# Comparing minibinder variants against an EthD domain-containing protein

The target is an EthD domain-containing protein from Alphaproteobacteria.

Target sequence: MATAVLIVRARLTNMADRQQFDSWYSTEHLPNGVRLYHAQRAWRCWSRTNPLVHIALYEFASVEEADAILDSSALATQMADFDRVWGTGITRTREVVEVAEELYSPA

Starting binder sequence: HMLDVEELDAMIADEIRLFREAIAGIIERYRLGLAGDPEGITEEQFREQVADNKLAFRQDMQILARLRARAQRRAQQ

The two are predicted to dock like this:
Amino acid sequence: MATAVLIVRARLTNMADRQQFDSWYSTEHLPNGVRLYHAQRAWRCWSRTNPLVHIALYEFASVEEADAILDSSALATQMADFDRVWGTGITRTREVVEVAEELYSPA
Amino acid sequence: HMLDVEELDAMIADEIRLFREAIAGIIERYRLGLAGDPEGITEEQFREQVADNKLAFRQDMQILARLRARAQRRAQQ
Repeated sequence: MATAVLIVRARLTNMADRQQFDSWYSTEHLPNGVRLYHAQRAWRCWSRTNPLVHIALYEFASVEEADAILDSSALATQMADFDRVWGTGITRTREVVEVAEELYSPA
Repeated sequence: HMLDVEELDAMIADEIRLFREAIAGIIERYRLGLAGDPEGITEEQFREQVADNKLAFRQDMQILARLRARAQRRAQQ
């Protein structure tokens, strides 16, 4: 079965929020997501071309597991927690991608 | 925790309110931009922000609607 990744993209409207968003995501939101989604691993990125864009990535063993997150109470809980902290200032979009190929550079 | 119908209806109402507020804010900032206000946004930013918000809202409503349908079936058993 191919691994899959849930991609969550957030766009901040104010650079002043970036430091607090960075800290909150690191200490609370990403760890909670890994736990609630049962993700194999997760990582998060700030865009180099748009410093207001944050991308979180959650890896699953299969497309079926990743797709199930989009229908889950766990996701709804994370949505509510995000909206409680950040309100209307930061939108999110989500996409599940199937990993078609993964290559590693030779040592 | 499994969410019941009442909790999901509250979340759906919240998502609708948040979406309306976000769009209204984007429209106001676009209006300010047309008037030359430094707090305003460009037409390109307006289109992008509206598109982002519409996609996010559609995705969130689909998730909540499916969860609500499941919760409704559980409550009828």

Every structure and outcome here comes from computed predictions rather than measurements.

## Trial 1: A56Y

A56Y likely disfavors complex formation. In the binder's second helix, A56 only grazes the target's strand residues R92 and T93. With tyrosine there, no reliable bound arrangement emerges, perhaps because the ring needs more room than the strand allows. The starting design remains the incumbent, the best so far.

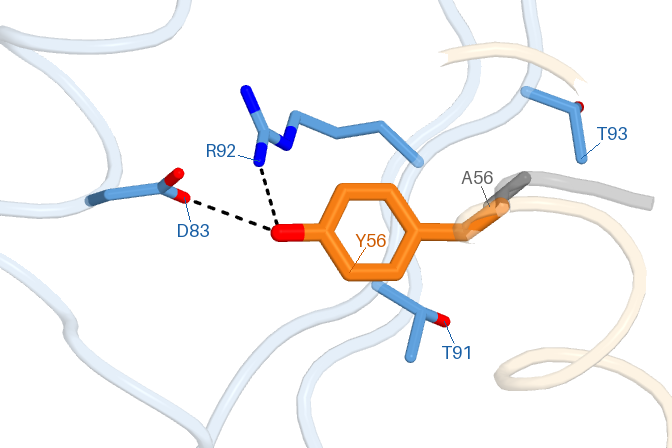
A56Y, with the old side chain in gray, the new one in orange, and target D83, T91, R92 and T93 in blue. In every panel, a dashed line is a polar contact in that particular model; the text follows the consensus of the predictions, so the two can differ.

## Trial 2: M11Y and A56L

After M11Y and A56L, the predicted affinity is much lower. M11, in the binder's first helix, rests against target A76 and A80, while A56 skims the strand. The variant cannot be placed with confidence. Added bulk may hold the helices away from the target, but neither change can be blamed alone, and both are dropped.

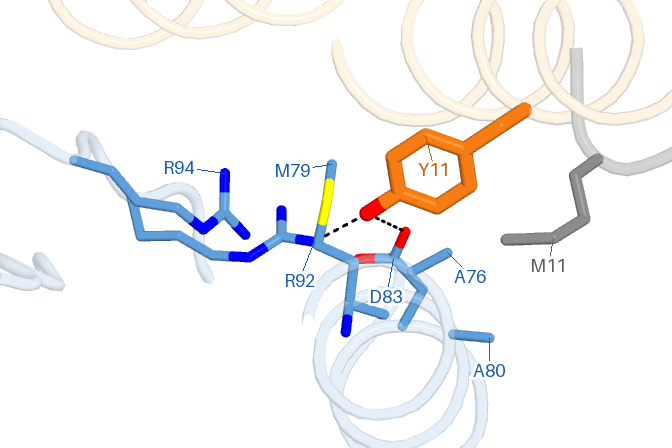
M11Y beside target A76, M79, A80 and D83.

## Trial 3: L3Y

Modelled engagement of the target intensifies with L3Y. In the binder's N-terminal loop, leucine only brushes target S73 and A76. Tyrosine settles against both and hydrogen-bonds to target T77, suggesting that a longer side chain with a polar tip suits this helical surface. The variant becomes the incumbent.

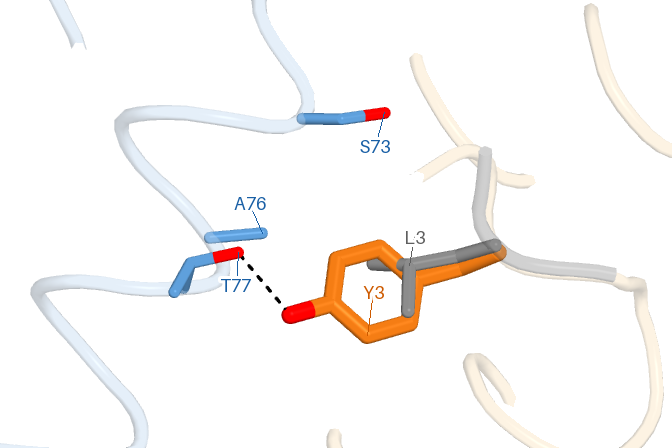
L3Y beside target S73, A76 and T77.

## Trial 4: E15H and Q59I

E15H with Q59I is flagged for a large predicted affinity loss. Binder E15, in the first helix, sits near the similarly charged target D83. Binder Q59, in the second, lies against target T93 and R94 and hydrogen-bonds to the R94 backbone. Isoleucine cannot make that side-chain bond, a plausible cost, although paired changes and an uncertain binding mode leave the cause open. Neither change is kept.

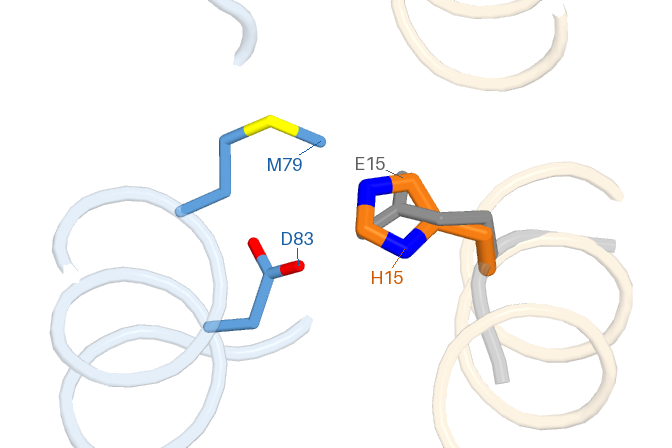
E15H beside target M79 and D83.

## Trial 5: Y3N

The binder with Y3N is a weaker predicted hit than the incumbent. Asparagine loses the hydrogen bond to target T77 and keeps only glancing contact with S73 and A76. Polarity seems insufficient when the side chain is too short to reach its partner. Y3 stays.

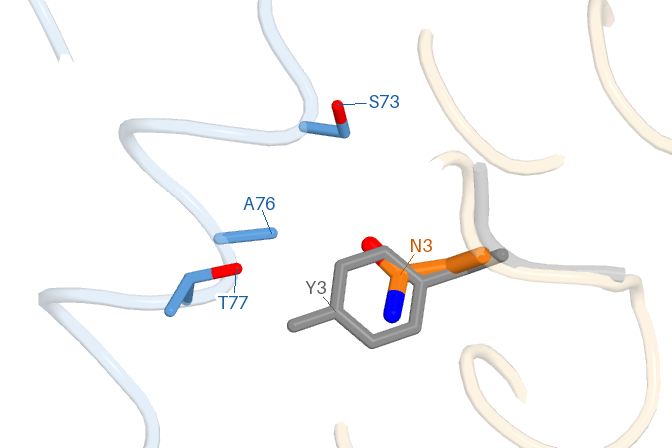
Y3N beside target S73, A76 and T77.

## Trial 6: A56Y

A56Y, now in the design carrying Y3, likely disfavors complex formation strongly. Where alanine hardly meets the target, tyrosine hydrogen-bonds to target D83 and R92 and presses against T91 and R92.

Elsewhere, binder Y3 loses its packing with target A76, binder L18 and E21 lose theirs with target T88, and binder D60 approaches the like charge of target D83. The ring may gain its own contacts by displacing the rest of the binder, so always look beyond the changed residue. A56 stays.

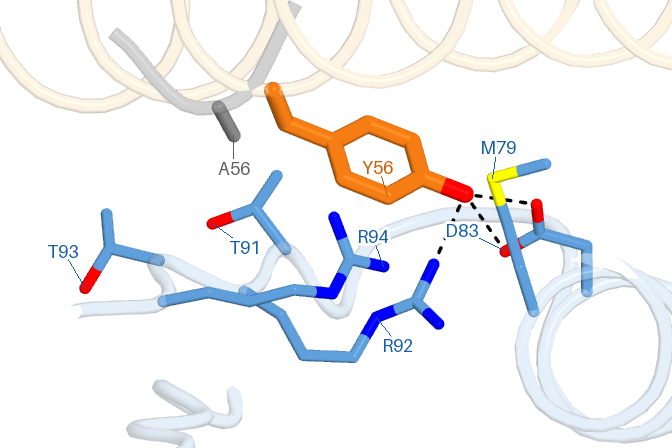
A56Y beside target D83, T91, R92 and T93.

## Trial 7: Y3G

After Y3G, the expected affinity is far lower. Glycine makes no lasting contact with the target, giving up tyrosine's packing against S73 and A76 and its bond to T77. With no side chain, it may also leave the binder's loop more mobile. The incumbent is unchanged.

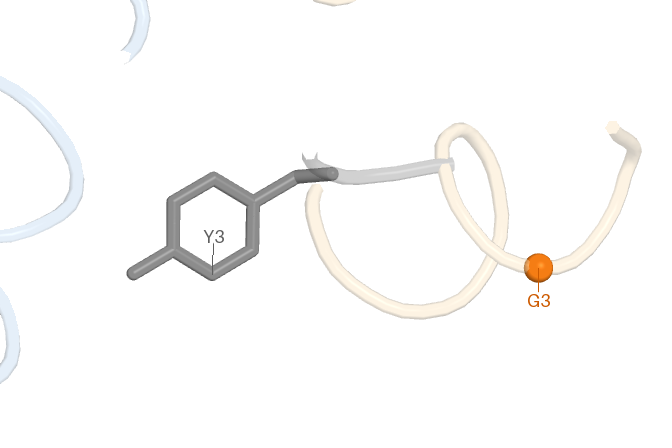
Y3G, with the old binder laid onto the new pose and no target residue close enough to be drawn.

## Trial 8: R66Y and R70H

Predicted engagement wanes with R66Y and R70H. Late in the second helix, binder R66 forms a salt bridge with target D71 and a hydrogen bond to the target's L70 backbone, while binder R70 bonds to the D71 backbone. Y66 retains only packing against D71, and H70 has no consistent partner.

Losing these polar links probably outweighs a new contact between binder E15 and target M79, though each change's share is unknown. Both arginines stay.

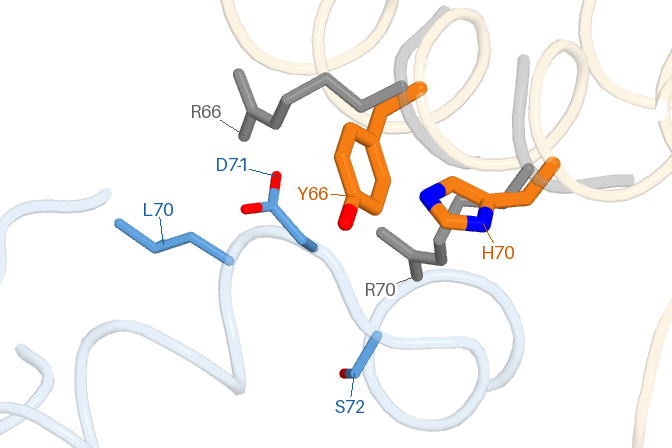
R66Y and R70H beside target L70, D71 and S72.

## Trial 9: I63L

I63L is flagged for a large predicted affinity gain. In the second helix, isoleucine contacts target L75 and M79, whereas leucine nestles against D71, L75 and A76. Binder Q59 also gains a backbone hydrogen bond to target R94, and binder E15 meets target M79. In exchange, binder Y3 loses its packing with target A76, and binder D60 nears the negative target D83.

The two side chains match in size but branch at different carbons, so shape probably lets the helix seat better. L63 joins Y3 in the incumbent.

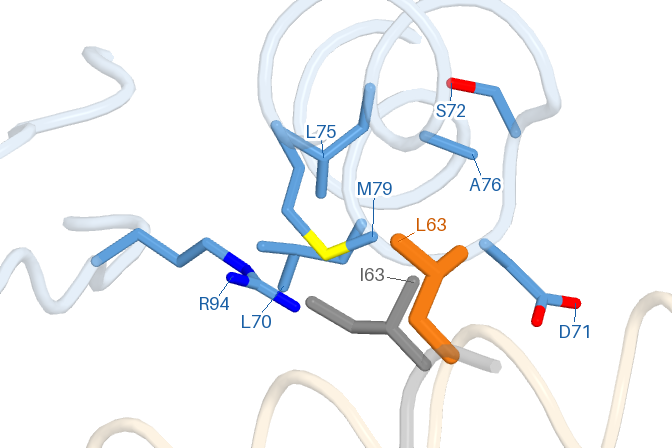
I63L beside target D71, L75, A76 and M79.

## Trial 10: D60I

The binder with D60I is a far weaker predicted hit than the incumbent. Isoleucine preserves this second-helix position's contact with target M79 and removes the like-charge pairing with target D83, but sacrifices the salt bridge to target R94. Binder Q59 also loses its backbone bond to R94, while binder N53 gains a hydrogen bond to target T91. Holding R94 appears to matter more than relieving repulsion, and D60 stays.

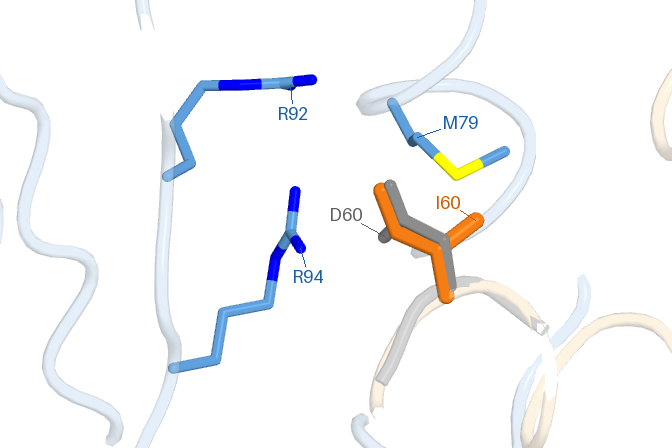
D60I beside target M79, R92 and R94.

## Trial 11: Y3Q

Y3Q likely leaves complex formation about the same. Like tyrosine, glutamine lies against target S73 and hydrogen-bonds to T77. It adds bonds to S73, while binder H1 loses its backbone bond to that residue. Glutamine is one carbon longer than asparagine, which supports the idea that polar reach matters more here than an aromatic ring. The incumbent keeps Y3.

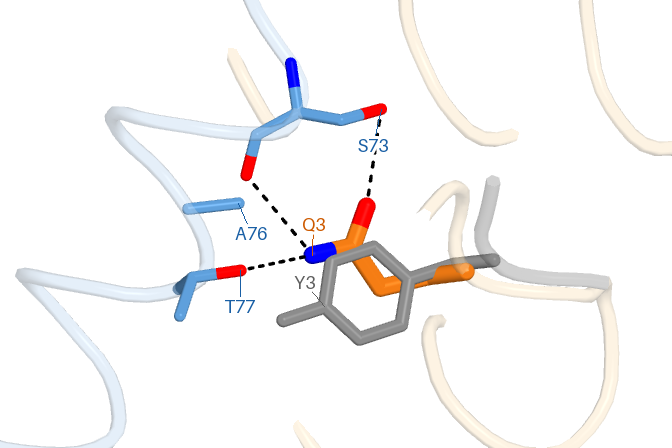
Y3Q beside target S73, A76 and T77.

## Trial 12: A56R and L63D

After A56R and L63D, the computed affinity is much lower. No dependable complex is modelled, so only the old contacts offer clues. Aspartate would put a negative charge where leucine meets target D71, L75 and A76, and arginine would put bulk and positive charge near target R92. Either could be costly, and neither is carried forward.

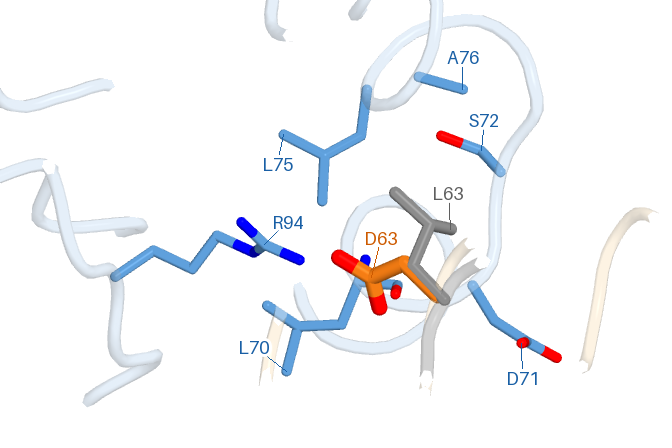
L63D, with the variant laid onto the earlier design's pose, beside target D71, L75 and A76.

## Trial 13: D52E and N53E

Modelled engagement intensifies with D52E and N53E. Both positions lie in the second helix, facing the target's strands. E52 keeps aspartate's salt bridges to target R9 and R11 and adds contact with T91. E53 keeps asparagine's packing against T91 and adds a hydrogen bond to it. Binder D60 also no longer sits close to target D83.

Longer acidic side chains may fit this basic patch better, though neither change is tested alone. Both enter the incumbent.

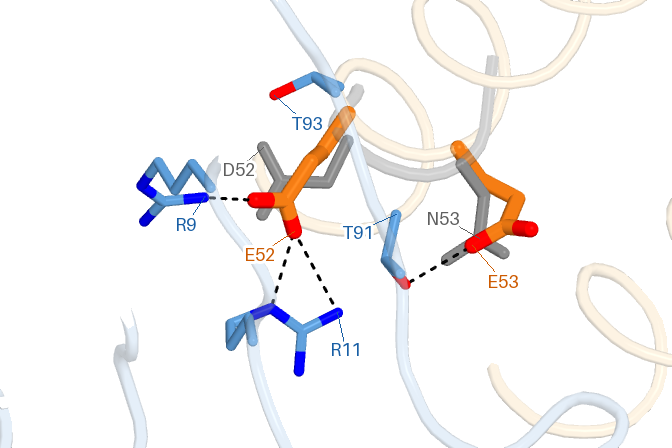
D52E and N53E beside target R9, R11, T91 and T93.

## Trial 14: L55Q

L55Q is flagged as making little difference to predicted affinity. Leucine and glutamine both rest against target T93 from the second helix. Threonine offers a methyl group and a hydroxyl, which may explain its tolerance of either neighbor. L55 stays.

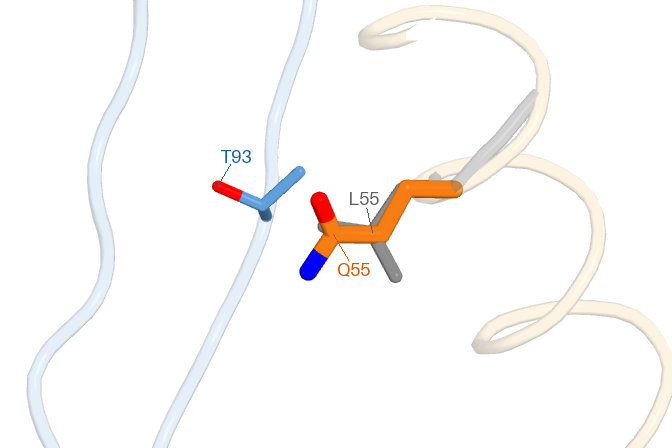
L55Q beside target T93.

## Trial 15: Q49D

The binder with Q49D is predicted to be a hit comparable to the incumbent. Early in the second helix, glutamine's packing against target R11 gives way to a salt bridge, while binder E53 loses its packing with target T91. The effects may cancel, especially as R11 already pairs with binder E52. Q49 stays.

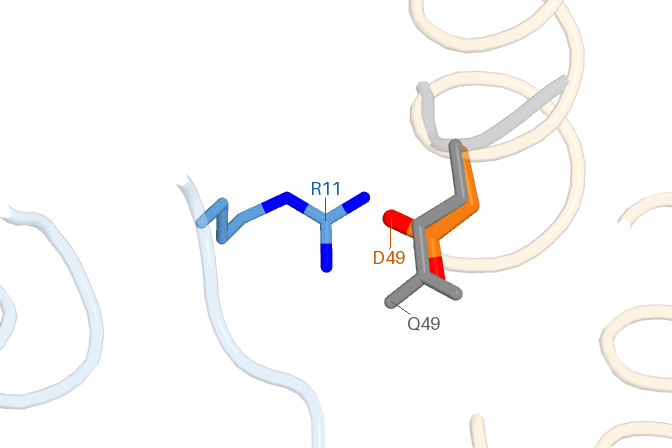
Q49D beside target R11.

## Trial 16: M11I and A56T

Together, M11I and A56T likely disfavor complex formation strongly. I11 gives up methionine's contact with target A76 and merely brushes M79. T56 replaces alanine's light touch with a hydrogen bond to the target's R92 backbone, but binder L55 loses its packing with target T93, and binder Q59 loses its hydrogen bonds to target R94.

The branched threonine may disturb how the helix lies along the strand, although M11I could contribute. Both changes are dropped.

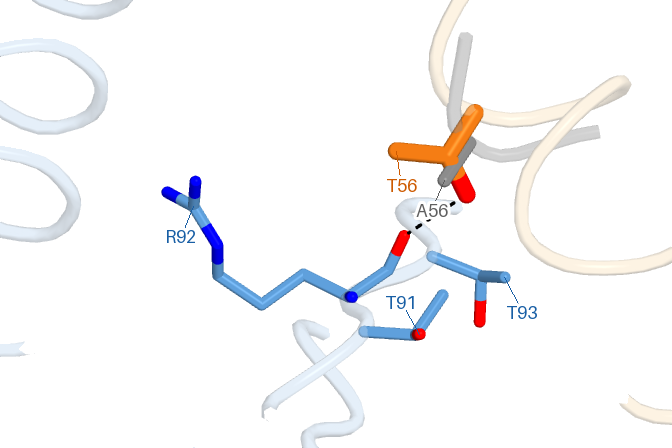
A56T beside target T91, R92 and T93.

## Trial 17: H1S and R70K

After H1S and R70K, the predicted affinity is essentially the same. The binder's first residue bonds to target S73 through its backbone, which serine also does. K70 keeps the hydrogen bond to the target's D71 backbone but loses the salt bridge, suggesting that this bridge is dispensable here. The incumbent keeps H1 and R70.

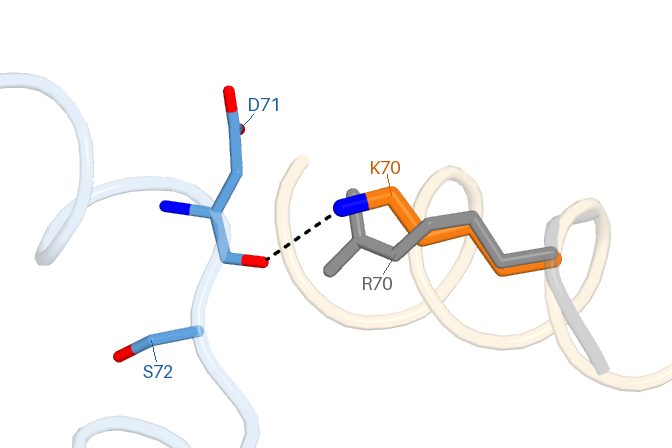
R70K beside target D71 and S72.

## Trial 18: E15F

Predicted engagement persists nearly unchanged with E15F. Phenylalanine keeps glutamate's contact with target M79 and replaces the like-charge pairing with target D83 by packing. However, binder L64 loses its own contact with M79, possibly offsetting the benefit. E15 stays.

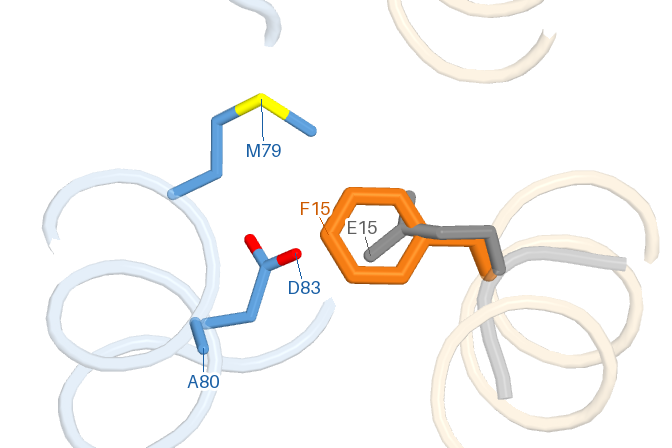
E15F beside target M79, A80 and D83.

## Trial 19: M11I and E15K

M11I with E15K is flagged as roughly neutral for predicted affinity. I11 again exchanges contact with target A76 for a faint touch on M79. K15 still meets M79 and turns repulsion from target D83 into a salt bridge, but approaches the positive target R92.

The tolerance of M11I here points toward A56T as the main cost in trial 16, unless E15K is masking a loss. Neither change is kept.

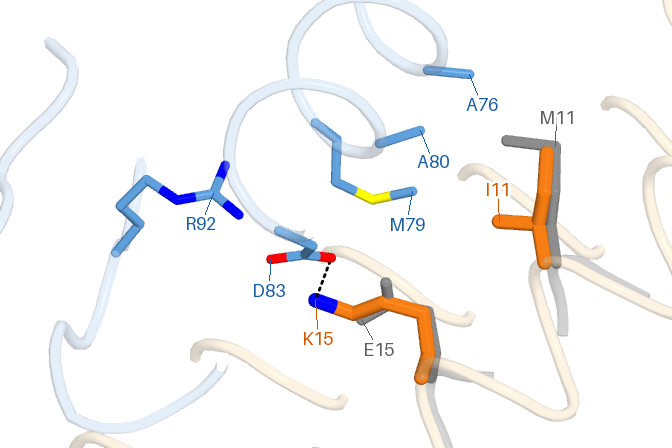
E15K and M11I beside target A76, M79, D83 and R92.

## The final design and what the target favors

The best design overall carries L3Y, D52E, N53E and I63L. It is predicted to bind far better than the start, with a confidently modelled interface.

Final binder sequence: HMYDVEELDAMIADEIRLFREAIAGIIERYRLGLAGDPEGITEEQFREQVAEEKLAFRQDMQLLARLRARAQRRAQQ

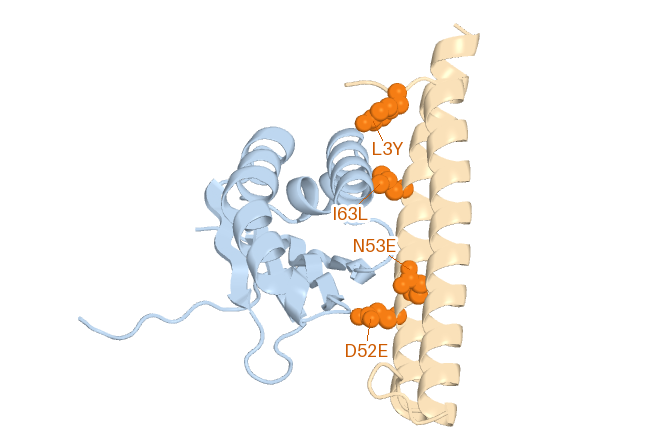
The whole final complex, with the target in pale blue, the binder in pale orange, and side chains that differ from the start as orange spheres.

The predictions favor an interface carried mainly by the binder's second helix. Against the target's helical surface, they prefer leucine at binder position 63, beside target L75 and A76, and long, positive hydrogen-bond donors at 66 and 70, near target D71. Along the strands, they favor the glutamate pair at 52 and 53, facing target R9, R11 and T91, and designs that keep Q59 and D60 bonded to target R94.

In the binder's loop, position 3 does best with a side chain that can hydrogen-bond to target T77, such as tyrosine or glutamine. The first helix adds packing through M11, L18 and E21. Binder positions 1, 15, 49 and 55 each tolerate an alternative without predicted gain.

The predictions argue against short side chains at position 3 and against trading polar links to target R94 for hydrophobic residues. They also favor keeping alanine at 56: every variant with a larger residue there fares worse, though only tyrosine is tested alone. A new hydrogen bond or salt bridge is a doubtful bargain when it costs contacts elsewhere.